Engineer: The target is a PadR family DNA-binding transcriptional regulator from Pseudomonadota.

Target sequence: MFGFKHHHHRPHGPHGHHHHHGGPHGPGPRGRGPKMFDAGAMRYVVLQLIAEKPRHGYEIIKELEQRSGGGYTPSPGAIYPLLSMLLDMGHVVATPDGNKKLHTITPEGEAFLAENRQFVDAILARMAEGDEHREGLRSAMHELKHAAIEQARASNHNQERIEQIRAILRKAVEDINAL

Starting minibinder: MAEAGRLLASFIRELESGRLTKERFREYDREFFAILRRNPEEAKYQLRYNKAVTAFLAELARRKRRRRR

Analyst: Every structure and binding outcome here is a computational prediction, not a measurement.

Engineer: The first trial is D29I, in the binder's second helix. What happens?

Analyst: It is predicted to destabilize the complex severely. Asp29 forms a salt bridge with target Arg43 and a hydrogen bond to target Tyr44. An isoleucine side chain can make neither, which probably explains the loss, although its own placement is uncertain.

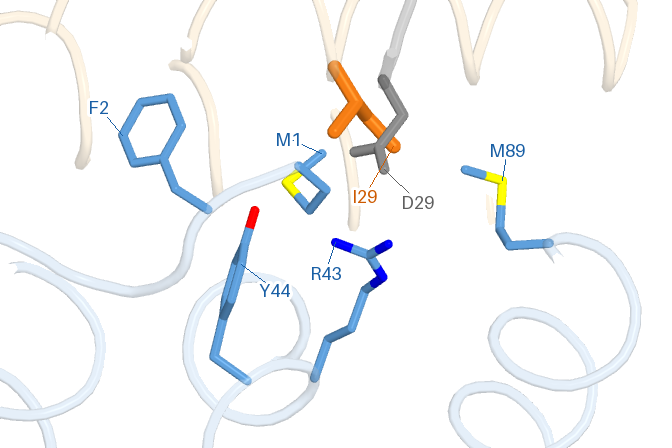
D29I near target Arg43, Tyr44 and Met89, with the old side chain gray, the new one orange and target residues blue. Here and below, any dashes link polar atoms that lie close in one sampled model; the text goes by what most predictions agree on, which may be fewer bonds.

Engineer: What about R37H, farther along that helix?

Analyst: Predicted affinity is essentially unchanged, so Arg37 stays. Its salt bridge with target Glu115 gives way to a faint histidine contact, while binder Gln46 gains a hydrogen bond to target Tyr44. Either the bridge contributes little or the new bond compensates.

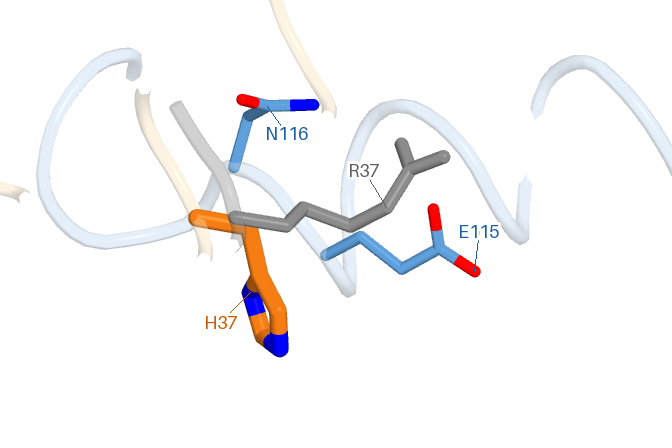
R37H beside target Glu115 and Asn116.

Engineer: And F25M, also in the second helix?

Analyst: It ranks lower than the starting design. Phe25 rests against target Met85, and the replacement cannot be placed reliably. A rigid ring may cover that hydrophobic surface better than a flexible chain.

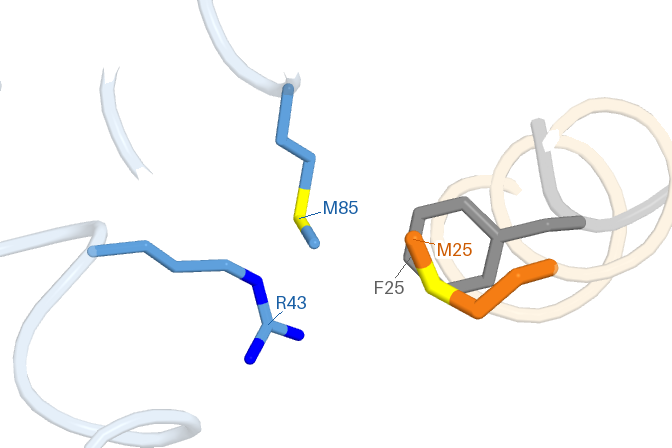
F25M with target Arg43 and Met85.

Engineer: How does T54S fare in the third helix?

Analyst: It is predicted to strengthen binding, and this becomes the working design. Thr54 lies against target Ala39 and hydrogen bonds to the backbone of target Gly40. Serine keeps that bond, and also touches and hydrogen bonds to target Asp38. Losing the methyl group may let the hydroxyl settle closer to the target's loop. Elsewhere, binder Gln46 gains hydrogen bonds to target Tyr44 and Asn116, and binder Leu47 meets target Phe119.

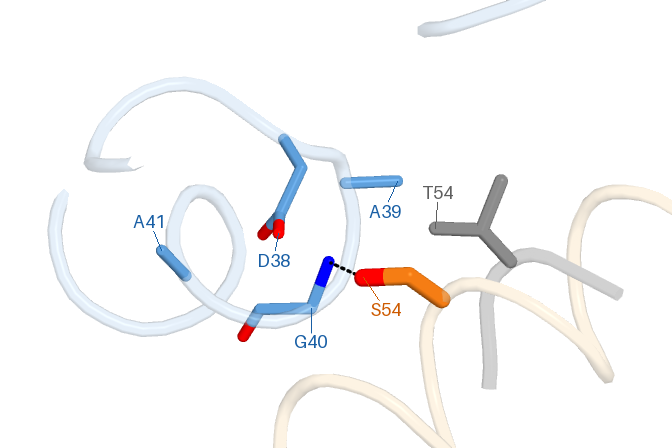
T54S among target Asp38, Ala39, Gly40 and Ala41.

Engineer: With Ser54 in place, what does K22L do?

Analyst: It scores below the working design and is dropped. Lys22, in the second helix, only grazes target Ser84 and Asp88, whereas leucine sits against the charged Asp88. Binder Phe33 gains contact with target Phe119, but binder Leu47 loses it, and the hydrogen bonds from binder Gln46 to target Asn116 and binder Asn50 to target Tyr44 disappear. Those distant losses may matter more than the local change.

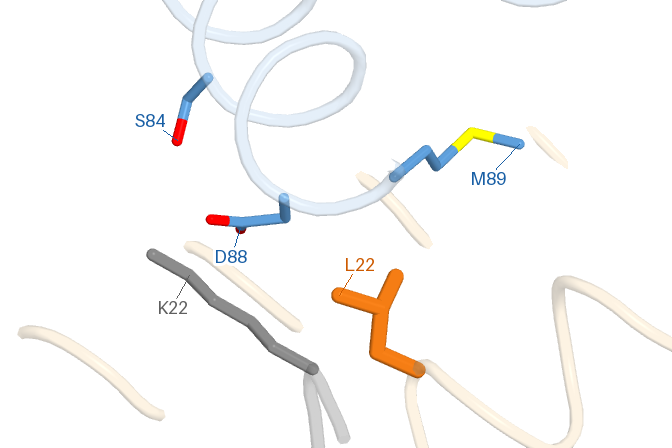
K22L near target Ser84, Asp88 and Met89.

Engineer: What comes of F33H, in the same helix?

Analyst: Predicted affinity is higher, and the replacement is kept. Phe33 contacts target Phe112 and Asn116. Histidine still lies against Phe112 and adds a hydrogen bond to target Tyr44, so a ring with polar atoms seems to suit this partly polar patch. The gain comes even though binder Asn50 loses its contacts with Tyr44 and binder Gln46 its bond to Asn116.

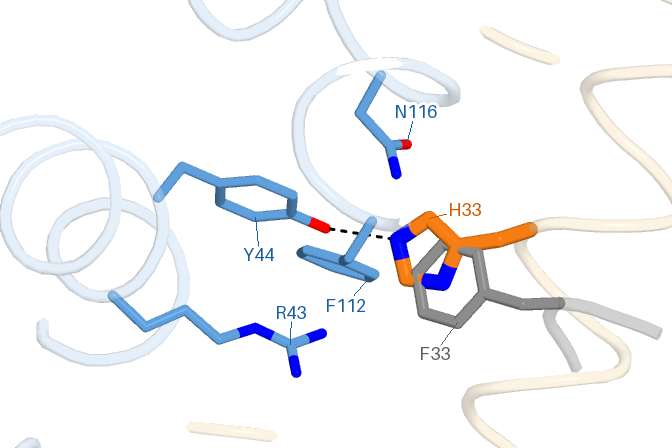
F33H with target Tyr44, Phe112 and Asn116.

Engineer: Does L57I, in the third helix, make a difference?

Analyst: It is predicted to stabilize the complex, and it joins the working design. At this stage Leu57 touches only target Met85, while isoleucine reaches target Ala39, Pro81 and Leu82 as well. Binder Ala61 also meets Pro81. The two side chains are the same size, so branching nearer the backbone probably fits this hydrophobic patch better.

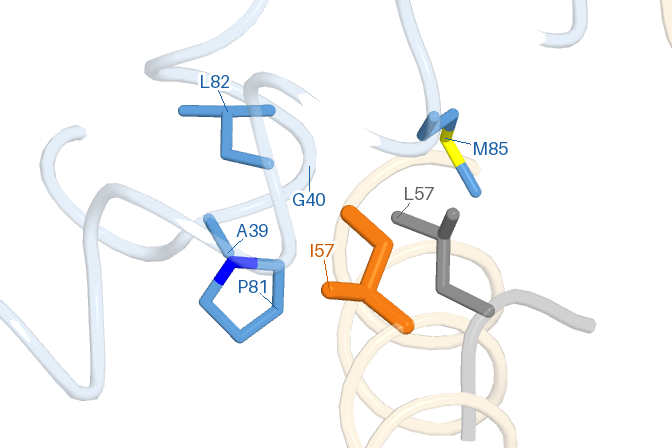
L57I among target Ala39, Pro81, Leu82 and Met85.

Engineer: How about E14D+A43Y+Q46R?

Analyst: The combination ranks lower and is set aside. Binder positions 14, in the first helix, and 43, in the third, have no lasting target contact before or after. At position 46, arginine keeps glutamine's contacts with target Tyr44 and Phe119 and adds a hydrogen bond to target Asn116. The contacts don't explain the decline, and no single replacement can be blamed.

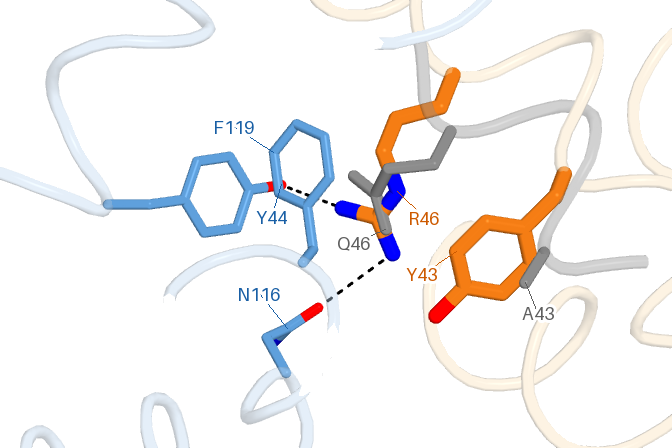
Q46R and A43Y with target Tyr44, Asn116 and Phe119.

Engineer: What does R26K do in the second helix?

Analyst: It scores about level with the working design and is not adopted. Both side chains hydrogen bond to the backbone of target Asp88 and lean on target Met89, so either long, positively charged residue appears adequate.

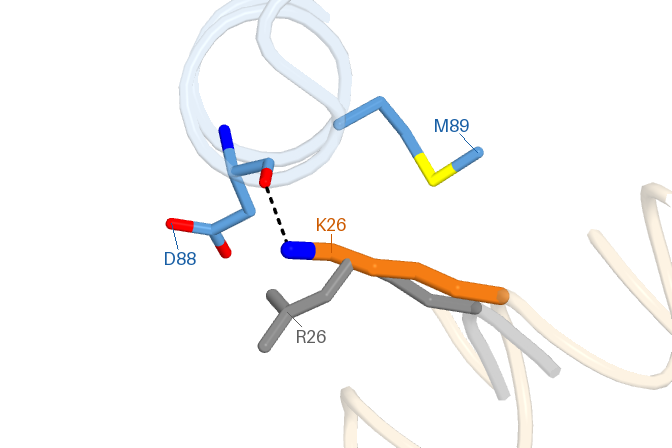
R26K beside target Asp88 and Met89.

Engineer: And the combination R26K+F56Y+L60I?

Analyst: It scores above the working design, and all three replacements are carried forward. Lys26 keeps contact with target Met89 but loses the backbone bond to target Asp88. In the third helix, Tyr56 lies against target Met85 as phenylalanine did, and Ile60 gives up leucine's marginal contact there. Binder Val53 also leaves Met85, and binder Ser54 loses its hydrogen bond to target Asp38. These losses don't account for a gain. R26K alone is neutral, which hints at the other two or a joint effect, but neither is isolated.

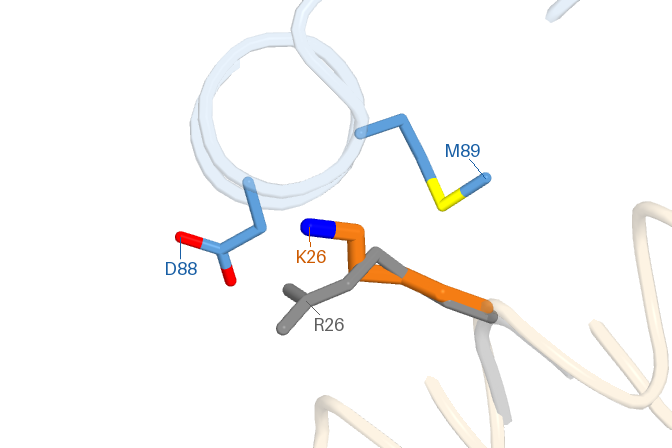
R26K, from the combined trial, with target Asp88 and Met89.

Engineer: What happens with N50S+K51R+K64L?

Analyst: Together they are predicted to weaken binding, so none is kept. Ser50 touches target Gly40 and Ala41 as asparagine did, and Leu64 trades lysine's slight contact with target Ser84 for packing against target Pro81. Lys51 only brushes target Asp38, whereas Arg51 puts its positive charge next to target Lys35. That repulsion, or the lost bond from binder Gln46 to target Tyr44, may outweigh the contacts gained by binder Val53, Ser54 and Ile60, but the trial cannot separate the causes.

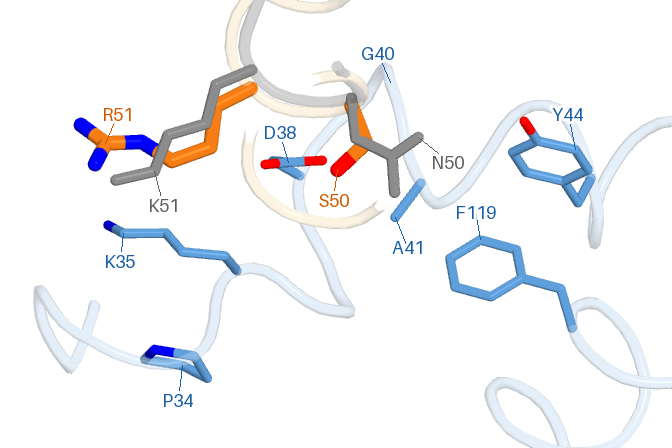
N50S and K51R near target Lys35, Asp38, Gly40 and Ala41.

Engineer: Back in the second helix, how does R37I do?

Analyst: It ranks about the same, and Arg37 remains. Isoleucine touches target Glu115 but cannot form arginine's salt bridge. Taken with R37H, this suggests the bridge is dispensable.

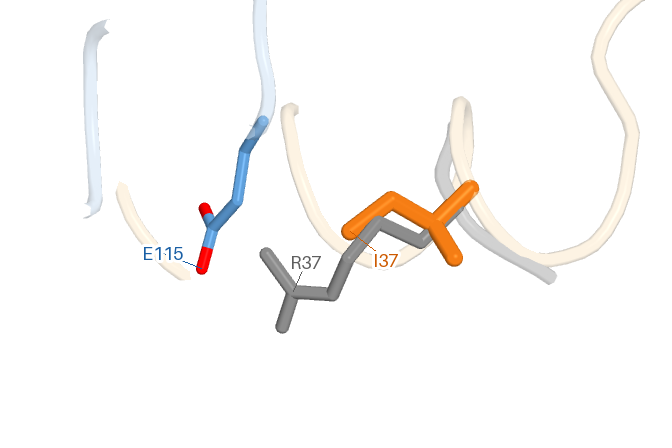
R37I next to target Glu115.

Engineer: What about N50D+S54Y+A55R, in the third helix?

Analyst: Predicted affinity is far lower, and the working design stands. Asp50 keeps contact with target Gly40 but not Ala41, and position 55 stays off the interface. Ser54 touches target Asp38 and hydrogen bonds to the backbone of target Ala39 and Gly40, while tyrosine merely rests on Ala39. Binder Ile57 loses Ala39, though binder Ile60 gains target Met85. A bulky ring in serine's place is a plausible cause, but the new charges could also contribute.

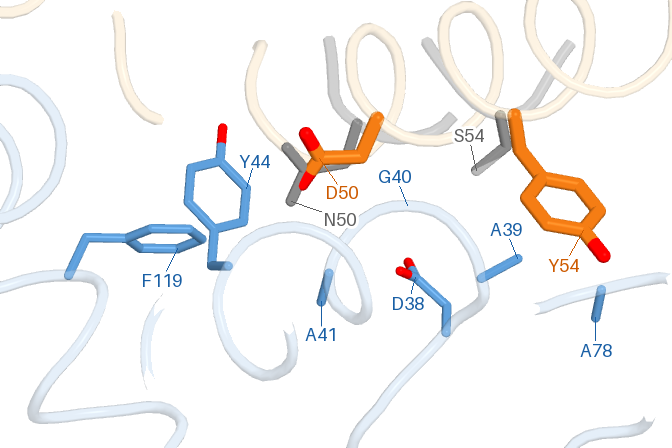
N50D and S54Y with target Asp38, Ala39, Gly40 and Ala41.

Engineer: And D29M?

Analyst: It is predicted to weaken binding sharply, so Asp29 stays. Methionine preserves the contact with target Met89 but loses the salt bridge to target Arg43. Binder Val53 now meets Arg43 and binder Ser54 bonds to target Asp38, without making up the difference. Isoleucine and methionine both do badly here, which points to a need for the negative charge.

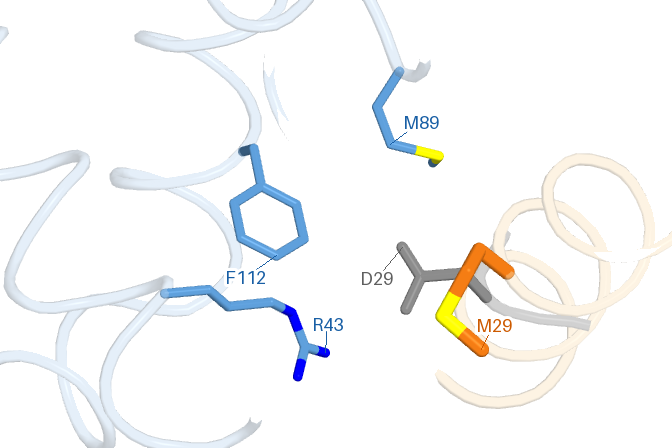
D29M near target Arg43, Met89 and Phe112.

Engineer: How does K22I compare?

Analyst: Predicted affinity hardly moves, and Lys22 is retained. In the working design, lysine now forms a salt bridge with target Asp88. Isoleucine keeps only the packing, but binder Lys64 takes up a bridge to Asp88 and binder His33 gains a hydrogen bond to target Asn116. That compensation may be why it fares differently from leucine, which was tried in an earlier design.

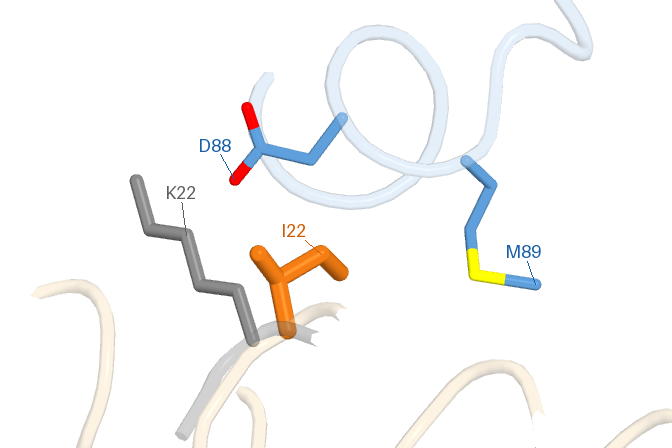
K22I beside target Asp88 and Met89.

Engineer: Which design comes out best overall?

Analyst: The one carrying R26K+F33H+T54S+F56Y+L57I+L60I. It ranks far higher than the start, and its interface is predicted with confidence.

Final sequence: MAEAGRLLASFIRELESGRLTKERFKEYDREFHAILRRNPEEAKYQLRYNKAVSAYIAEIARRKRRRRR

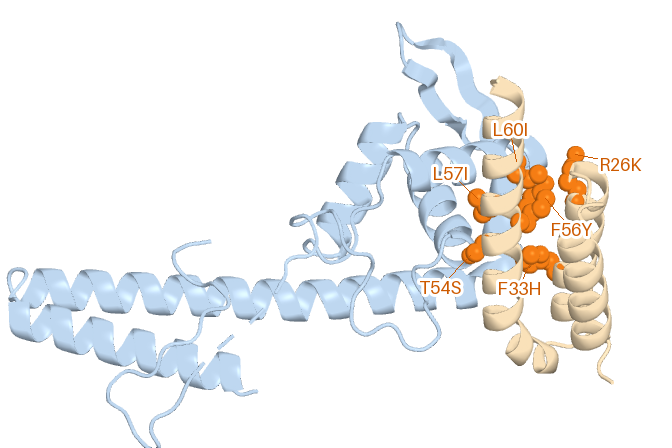
The whole final complex, with the target pale blue, the binder pale orange and side chains that differ from the start as orange spheres.

Engineer: So what does this target want from a binder?

Analyst: The predictions favor an interface carried by the binder's second and third helices. On the second, they favor aspartate at 29 to pair with target Arg43, phenylalanine at 25 against target Met85 and Met89, and histidine at 33 to bond with target Tyr44 while touching target Phe112. Position 26 accepts lysine or arginine, and 37 tolerates losing its charge.

On the third helix, they favor a small serine at 54, bonding to the backbone of target Ala39 and Gly40, and isoleucine at 57 against target Ala39, Pro81, Leu82 and Met85. Binder Gln46, Asn50 and Tyr56 also line the interface, though their individual contributions are unresolved.

The predictions argue against hydrophobic replacements at binder position 29, methionine at 25 and leucine at 22. More tentatively, because the evidence comes from combined replacements, they disfavor bulk at 54 and a positive charge reaching toward target Lys35.